DUF6504 family protein from Rhodobacterales, target sequence: MPRPLLLWRPEPVTAPDTPRPPRTFRWRGRDWQASAQTGPERIAPEWWLDDPDWRSGPRDYWRVDTDRGERLWLFYAHGGATSSGWFCQGSFA
Starting nanobody, numbered sequentially along the chain: EVQLQASGGGFVQPGGSLRLSCAASGYLGSLLGVGWFRQAPGKEREFVSAINVRRSSSTYYADSVKGRFTISRDNSKNTVYLQMNSLRAEDTATYYCAPVLGITTSGKPLVFDYWGQGTQVTVSS

The two are predicted to dock like this:
Amino acid sequence: MPRPLLLWRPEPVTAPDTPRPPRTFRWRGRDWQASAQTGPERIAPEWWLDDPDWRSGPRDYWRVDTDRGERLWLFYAHGGATSSGWFCQGSFA
Amino acid sequence: EVQLQASGGGFVQPGGSLRLSCAASGYLGSLLGVGWFRQAPGKEREFVSAINVRRSSSTYYADSVKGRFTISRDNSKNTVYLQMNSLRAEDTATYYCAPVLGITTSGKPLVFDYWGQGTQVTVSS
């Protein structure tokens, strides 16, 4: 089983720029297929307001199970000072 | 990759105090947050407290510990602390610290399921 991975900085995910979680996406040079998606879970504003690393605006987190058996934390950034889009924050058991 | 290690547990009488430490193996300010959780035998792991280790330093507490426990951080020492005062028998548990993405708008902690060794706290008369 892959070990849990928490990314210090979220990594961009290639997927359509829409709040709906992608069924397929590209991350770390690989193509991924989602088998299940659970969410969204929006982080309360006090965690990201006034934080330069969170200038992406509100984030909606999704637990994404892949067809390879990995479980990923993806989020949709609704935009703000930076571009909107999908990111990966890591994997979980 | 940051790893977190809880320590500082021990035996204490009711009404007593302990301070737990959560030491990070890397730069603490690279995380989003750190949370304390506890699990007594035969019970589910429960949320205790969380702190944003970034700019805001926002803190959150479970109702059962509010007013008695204080969470804090020291980025220069790569450590988060849980000061536990007015301890009760029901605080007896193994305490764990873990990375937290944050607290949701509904008040739920979003935690990575990434648990290291805990530290035992035993409160007995």

Everything below, complexes and binding outcomes alike, is predicted by computation from modelled structures of target and binder, and none of it has been measured.

The first design carries F112T/Y114V, two mutations late in the binder's CDR3. Its predicted grip on the target is tighter than the starting nanobody's. Before the change, F112 lies against the target's L5, L6, W73, Q89 and G90, while Y114 rests on P4. Afterwards T112 touches L6 and F92 and pairs backbone to backbone with A93, and V114 also sits against A93. The smaller side chains may let this stretch of CDR3 run closer to the target's edge at A93, though the two mutations are not separated here. Both are carried forward, and this design becomes the baseline.

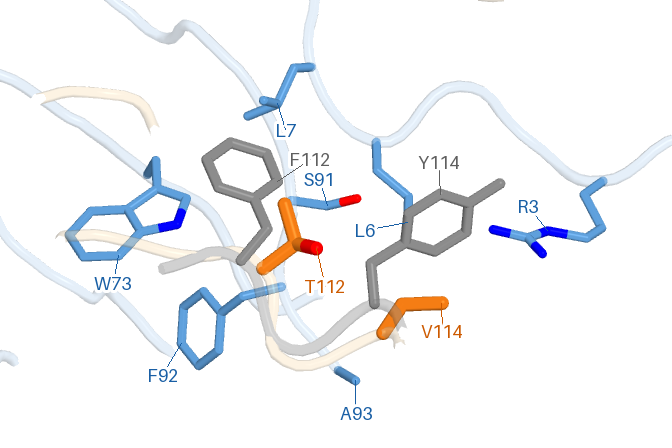
Close-up of F112T/Y114V, with the old side chains in gray, the new ones in orange and the target's R3, L6, L7, W73, S91, F92 and A93 in blue. Each close-up shows one of several predicted models, with close polar atoms joined by dashes; the text goes by what most predictions agree on, which may be fewer bonds.

Mutations: G102N/I103Q | predicted binding call: much weaker than the baseline. These neighbors sit in the middle of CDR3. In the baseline, G102 makes only slight contact with the target's I43 and W47, while I103 pairs through its backbone with A44 and lays its side chain on W47. With the mutations in place, the model cannot settle either residue with confidence. Exchanging greasy isoleucine for polar glutamine probably suits the W47 surface poorly, but the pair leaves open how much each mutation contributes. The baseline stands.

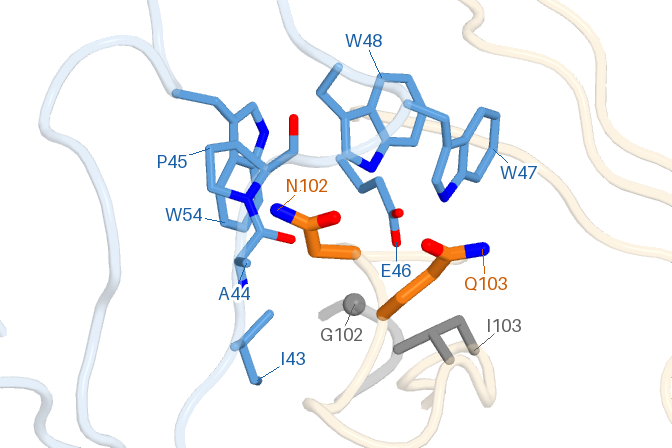
Close-up of G102N/I103Q, with the target's I43, A44, P45, E46, W47, W48 and W54.

Taken on its own, L101K appears to disfavor binding strongly in the prediction. L101, also in CDR3, is buried in the baseline against the target's Y61, W73 and Q89, and its backbone hydrogen-bonds to W47. K101 has no reliable position in the new model. The likely reason is charge: a lysine gives up the greasy contact that leucine makes with two aromatic rings. The baseline keeps L101.

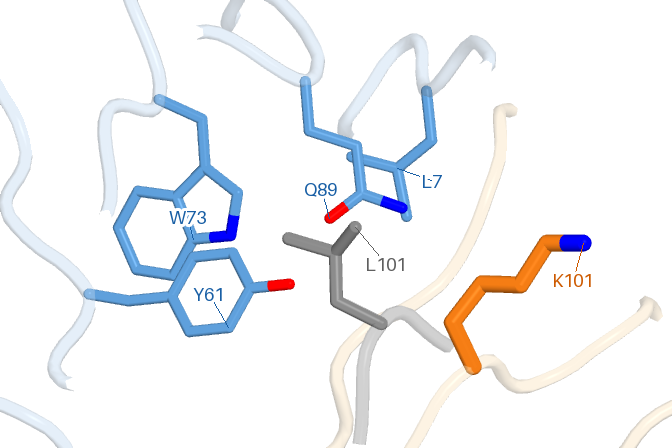
Close-up of L101K, with the target's L7, Y61, W73 and Q89.

The next design modifies CDR3 through I103L/T105S, and its affinity for the target is predicted to fall a long way. Both baseline residues pair backbone to backbone with a target loop, I103 with A44 and T105 with R42. I103 also covers W47, and T105 touches R42 and A44. The model places neither L103 nor S105 dependably. Both replacements are chemically mild, so the size of the drop suggests that this strand-like pairing tolerates little disturbance. Which mutation matters more cannot be told. Neither is kept.

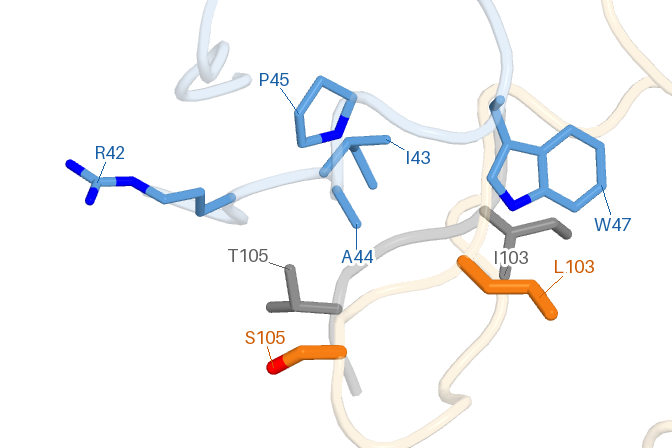
Close-up of I103L/T105S, with the target's R42, I43, A44, P45 and W47.

G102S is tested alone, and the variant's predicted grip is far looser than the baseline's. The glycine has only light contact with the target's I43 and W47, so little direct binding is there to lose. Still, S102 cannot be positioned with confidence. Since serine adds just a small polar side chain, the inference is that there is hardly any spare room between CDR3 and W47 at this point. It also shows that a change at 102 is enough by itself to spoil the prediction. G102 stays.

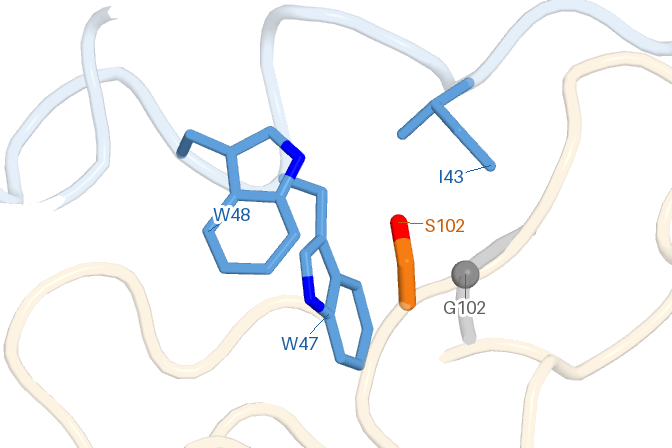
Close-up of G102S, with the target's I43, W47 and W48.

Mutations: L32P/R55S | predicted binding call: improved relative to the baseline. L32, in CDR1, only grazes the target's W47 and Q89, and P32 does no more than graze W47. In CDR2, R55 leans on P52, whereas S55 touches both D51 and P52. Nearby, N52 gains a hydrogen bond to D51. Not everything moves the same way: L101 loses its backbone hydrogen bond to W47, and D113 loses a salt bridge with R63. The compact serine may let CDR2 settle nearer the D51 loop, but the contacts do not say which mutation earns the gain. Both are carried forward into a new baseline.

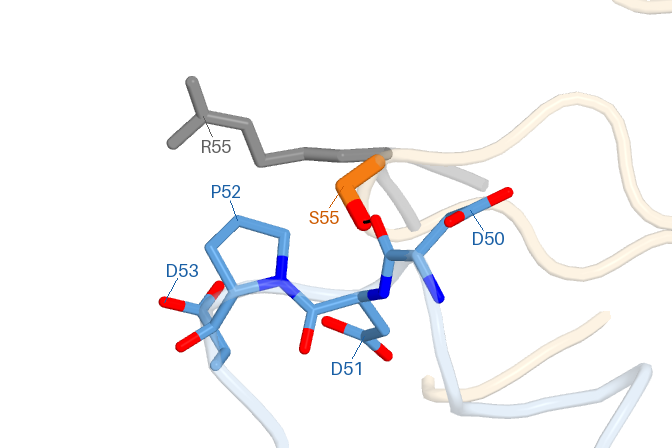
Close-up of R55S, with the target's D50, D51, P52 and D53.

Taken together, N52S/T112P appears to disfavor binding strongly, according to the prediction. In the baseline, the CDR2 residue N52 hydrogen-bonds to the backbone of the target's W47 and to D51, and also lies against W47. S52 keeps only the contact with W47. In CDR3, T112 is loosely placed near S91 and F92, and P112 shifts to L5. The shorter serine probably cannot reach what asparagine reaches, while proline, which has no backbone N-H to offer, may add trouble of its own. The two effects stay entangled, and the baseline is unchanged.

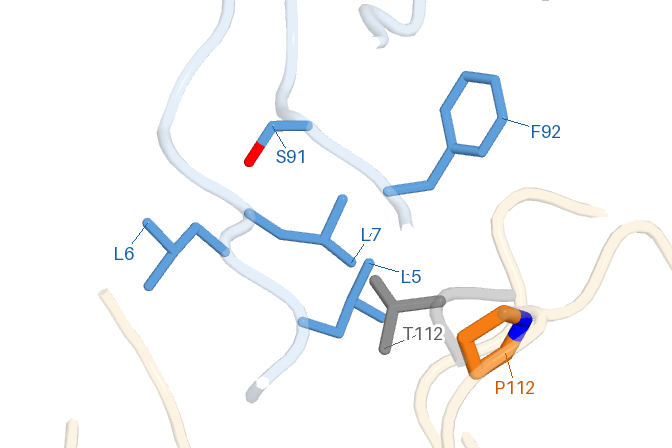
Close-up of T112P, with the target's L5, L6, L7, S91 and F92.

The binder is next modified through S55A/L110N, and its predicted affinity falls sharply. S55 touches D51 and P52 from CDR2. L110, in CDR3, fills a larger site made by the target's E41, I43, Y61 and W73. Neither A55 nor N110 is placed with confidence. The loss fits putting a polar asparagine where a greasy side chain had covered I43 and two aromatic residues, although the alanine at 55 may share the blame. The baseline retains S55 and L110.

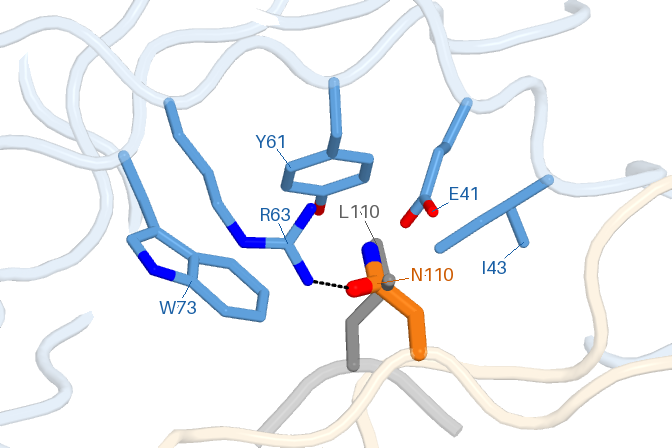
Close-up of L110N, with the target's E41, I43, Y61, R63 and W73.

I51E/S55D puts two acids into CDR2, and the variant's grip is predicted to be far looser than before. Position 51 has only slight contact with the target's W47 whether it holds isoleucine or glutamate. At 55, the new aspartate lies against D50, so like charges face each other. N52 loses its hydrogen bond to D51, S58 loses one to the backbone of E46, and T104 leaves E41. Two contacts appear, a backbone hydrogen bond from L101 to W47 and a salt bridge between D113 and R63, without rescuing the design. Repulsion between the added acids and the target's acidic loop is the likely cause. The baseline stands.

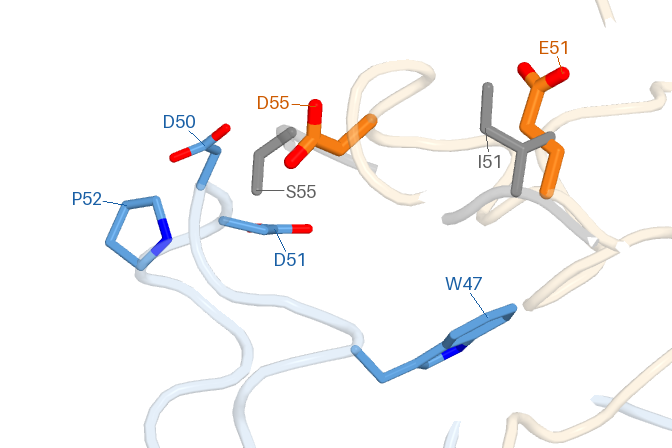
Close-up of I51E/S55D, with the target's W47, D50, D51 and P52.

Mutations: T104H/T105W | predicted binding call: heavily weakened relative to the baseline. In the baseline, T104 rests on the target's E41, while T105 pairs through its backbone with R42 and touches R42 and A44. Once the two threonines become histidine and tryptophan, the model loses a dependable position for both. The bulk of the new rings probably does not fit where CDR3 runs alongside the target's loop, though the pair does not show which ring does the harm. Neither is kept.

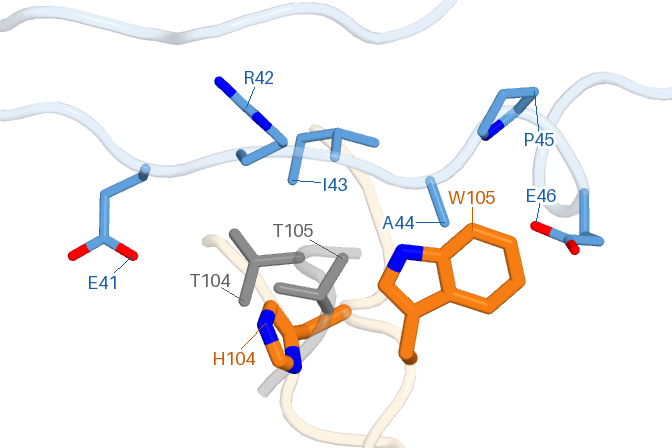
Close-up of T104H/T105W, with the target's E41, R42, I43, A44, P45 and E46.

Taken as a pair, R54Q/I103L appears to disfavor binding by a wide margin in the prediction. R54, in CDR2, forms a salt bridge with the target's D53, and Q54 hydrogen-bonds to R9 instead. In CDR3, L103 still lies on W47 but no longer pairs with the backbone of A44. S58 also loses its hydrogen bond to the backbone of E46, and T105 its contact with R42, while D113 gains a salt bridge with R63. Uncharged glutamine cannot replace arginine's ionic contact, which may account for part of the loss. The baseline keeps R54 and I103.

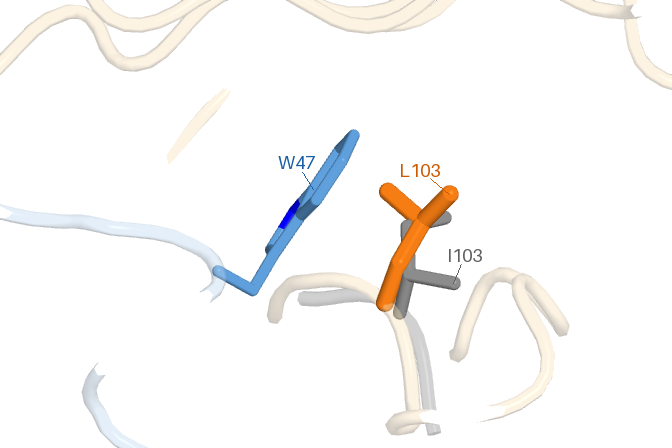
Close-up of I103L, with the target's W47.

K108R is a single mutation in CDR3, and through it the binder's predicted affinity for the target rises. K108 forms a salt bridge with the target's E41, and R108 keeps it, although the arginine's positive charge also lies close to R63. Elsewhere, T112 regains its backbone pairing with A93, and D113 forms a salt bridge with R63. With the local salt bridge present before and after, the improvement may come from these neighboring contacts. R108 is carried forward, and this design is the new baseline.

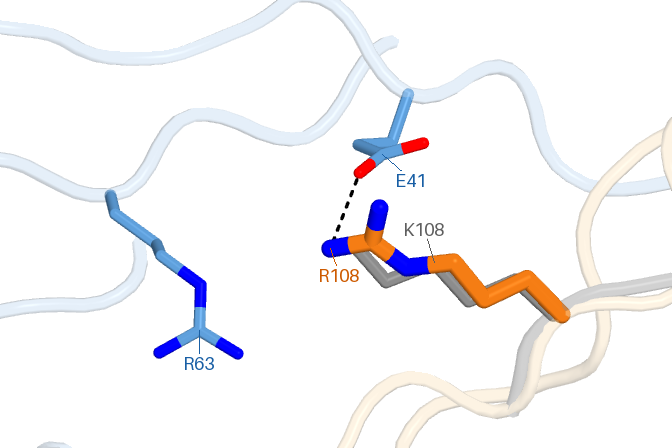
Close-up of K108R, with the target's E41 and R63.

S55T/T105S follows, and the variant's predicted grip is looser than the baseline's, by a plain margin rather than a drastic one. In CDR2, S55 only brushes D50 and D51, and T55 only brushes D51 and P52. In CDR3, S105 loses the backbone pairing with R42 and keeps faint contact with R42, A44 and P45. Y60 drops its hydrogen bond to the backbone of W47, T104 leaves E41, and D113 loses its salt bridge with R63. The lost pairing at 105 is a plausible cause, but S55T is not ruled out. The baseline stays as it was.

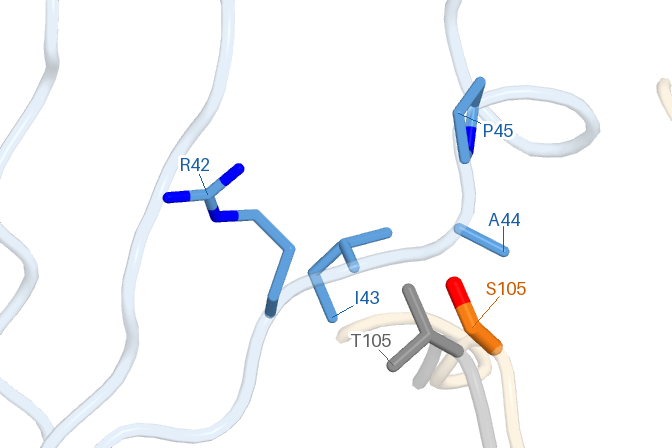
Close-up of T105S, with the target's R42, I43, A44 and P45.

Mutations: V100T/L101Y | predicted binding call: much weaker relative to the baseline. V100 covers the target's W47, and L101 sits among L7, Y61, W73 and Q89. Neither T100 nor Y101 has a trustworthy position in the new model. Threonine is more polar than valine, and tyrosine is larger than leucine and carries a hydroxyl, so both probably match these greasy surroundings less well. The separate contributions are unknown. V100 and L101 remain.

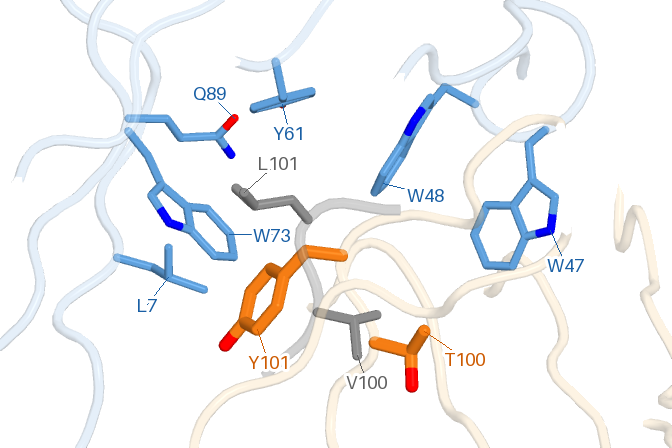
Close-up of V100T/L101Y, with the target's L7, W47, W48, Y61, W73 and Q89.

Taken on its own, G102A appears to disfavor binding strongly in the prediction. Here the contacts at the site actually increase: A102 lies against the target's I43 and W47, which the glycine scarcely touches. R54 also gains a salt bridge with D51, and T112 reaches F92. Against that, N52 loses its hydrogen bond to D51, S58 loses one to D50, and T105 moves off A44. Even one added methyl group may be enough to shift the surrounding loops. G102 stays.

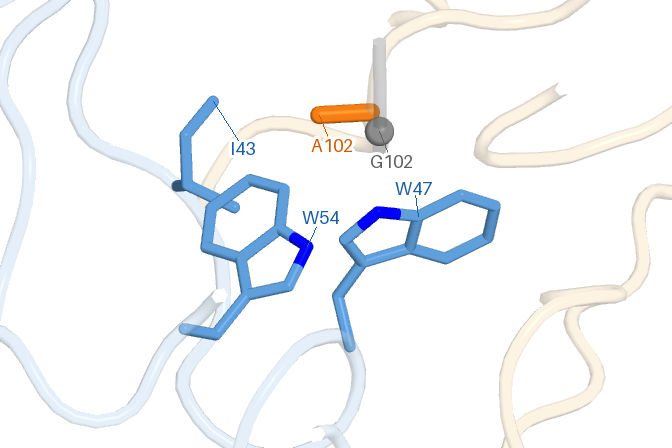
Close-up of G102A, with the target's I43, W47 and W54.

The binder is modified through G102N/I103L, and its predicted affinity for the target falls steeply. The baseline has G102 close to I43 and W47, with I103 paired to the backbone of A44 and lying on W47. Neither N102 nor L103 is confidently placed. Asparagine is bulkier than the serine and alanine that each fail alone at 102, so crowding there could explain the result, while the share due to L103 remains unclear. Neither mutation is kept.

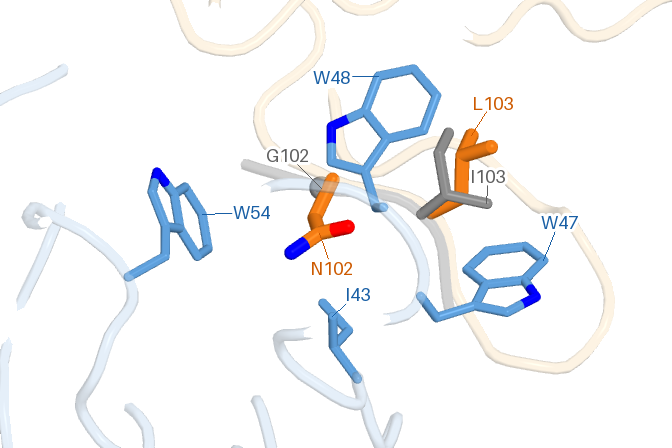
Close-up of G102N/I103L, with the target's I43, W47, W48 and W54.

T104K brings a positive charge next to the target's E41, and the variant's grip is predicted to be far looser than the baseline's. The expected local contact does form: K104 makes a salt bridge with E41, which T104 merely touches. R54 also gains contacts with D51 and W54. Meanwhile N52 loses its hydrogen bond to D51, and S58 loses both its hydrogen bond to the backbone of E46 and its contact with W47. E41 already has R108 as a partner, so a second positive charge may add little, but the contacts do not fully explain so large a drop. The baseline keeps T104.

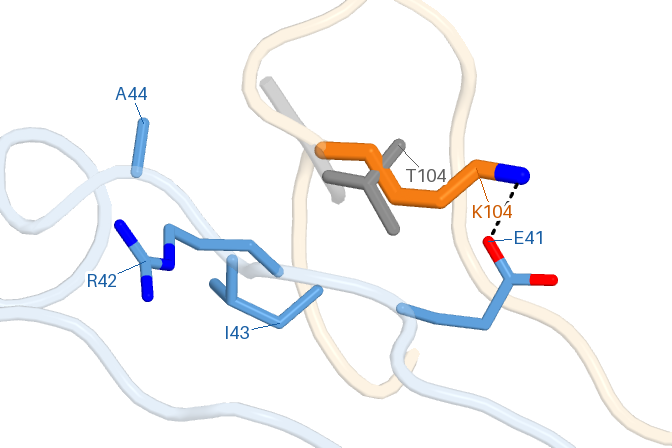
Close-up of T104K, with the target's E41, R42, I43 and A44.

The overall best is therefore the K108R design, which differs from the starting nanobody by L32P/R55S/K108R/F112T/Y114V and is predicted to bind far better than it.

Final nanobody sequence: EVQLQASGGGFVQPGGSLRLSCAASGYLGSLPGVGWFRQAPGKEREFVSAINVRSSSSTYYADSVKGRFTISRDNSKNTVYLQMNSLRAEDTATYYCAPVLGITTSGRPLVTDVWGQGTQVTVSS

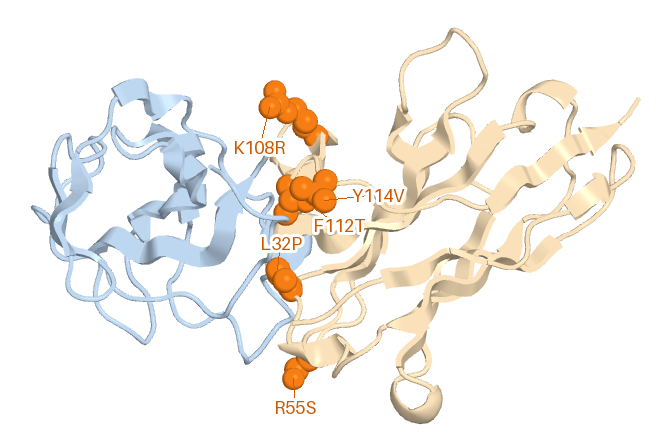
The whole final complex, with the target in pale blue, the binder in pale orange and the side chains that differ from the start as orange spheres.

What the predictions favor for this target is a CDR3 that stays greasy where it meets the aromatic residues and undisturbed where it pairs with the loop from E41 to A44. L101 and L110 cover Y61 and W73, and V100 and I103 cover W47. These positions appear to need medium-sized hydrophobic side chains. The evidence is clearest at 101, where lysine fails alone; at 100, 103 and 110 every replacement is tested alongside another mutation.

Position 102 calls for glycine. Serine and alanine each fail there alone, and asparagine fails in both of its pairings. I103 and T105 hold the backbone pairing with A44 and R42, and even close substitutes come with weaker predictions, though never in isolation. At 104, threonine is favored over lysine, so a new salt bridge is no guarantee of a gain.

Charge still matters. A basic residue at 108 suits E41, with arginine predicted to be better than lysine. R54 faces D53, and the acidic stretch from D50 to D53 is a poor place to add acids from CDR2. N52 is worth keeping for its hydrogen bonds to W47 and D51, and a small serine at 55 is part of the best design, although its own effect is never isolated. At the end of CDR3, threonine at 112 and valine at 114 are favored as a pair over the original aromatics, while proline at 112 appears only in a design that fares far worse. Above all, the predictions advise against adding bulk at 102, charge at 101 or acids near D50.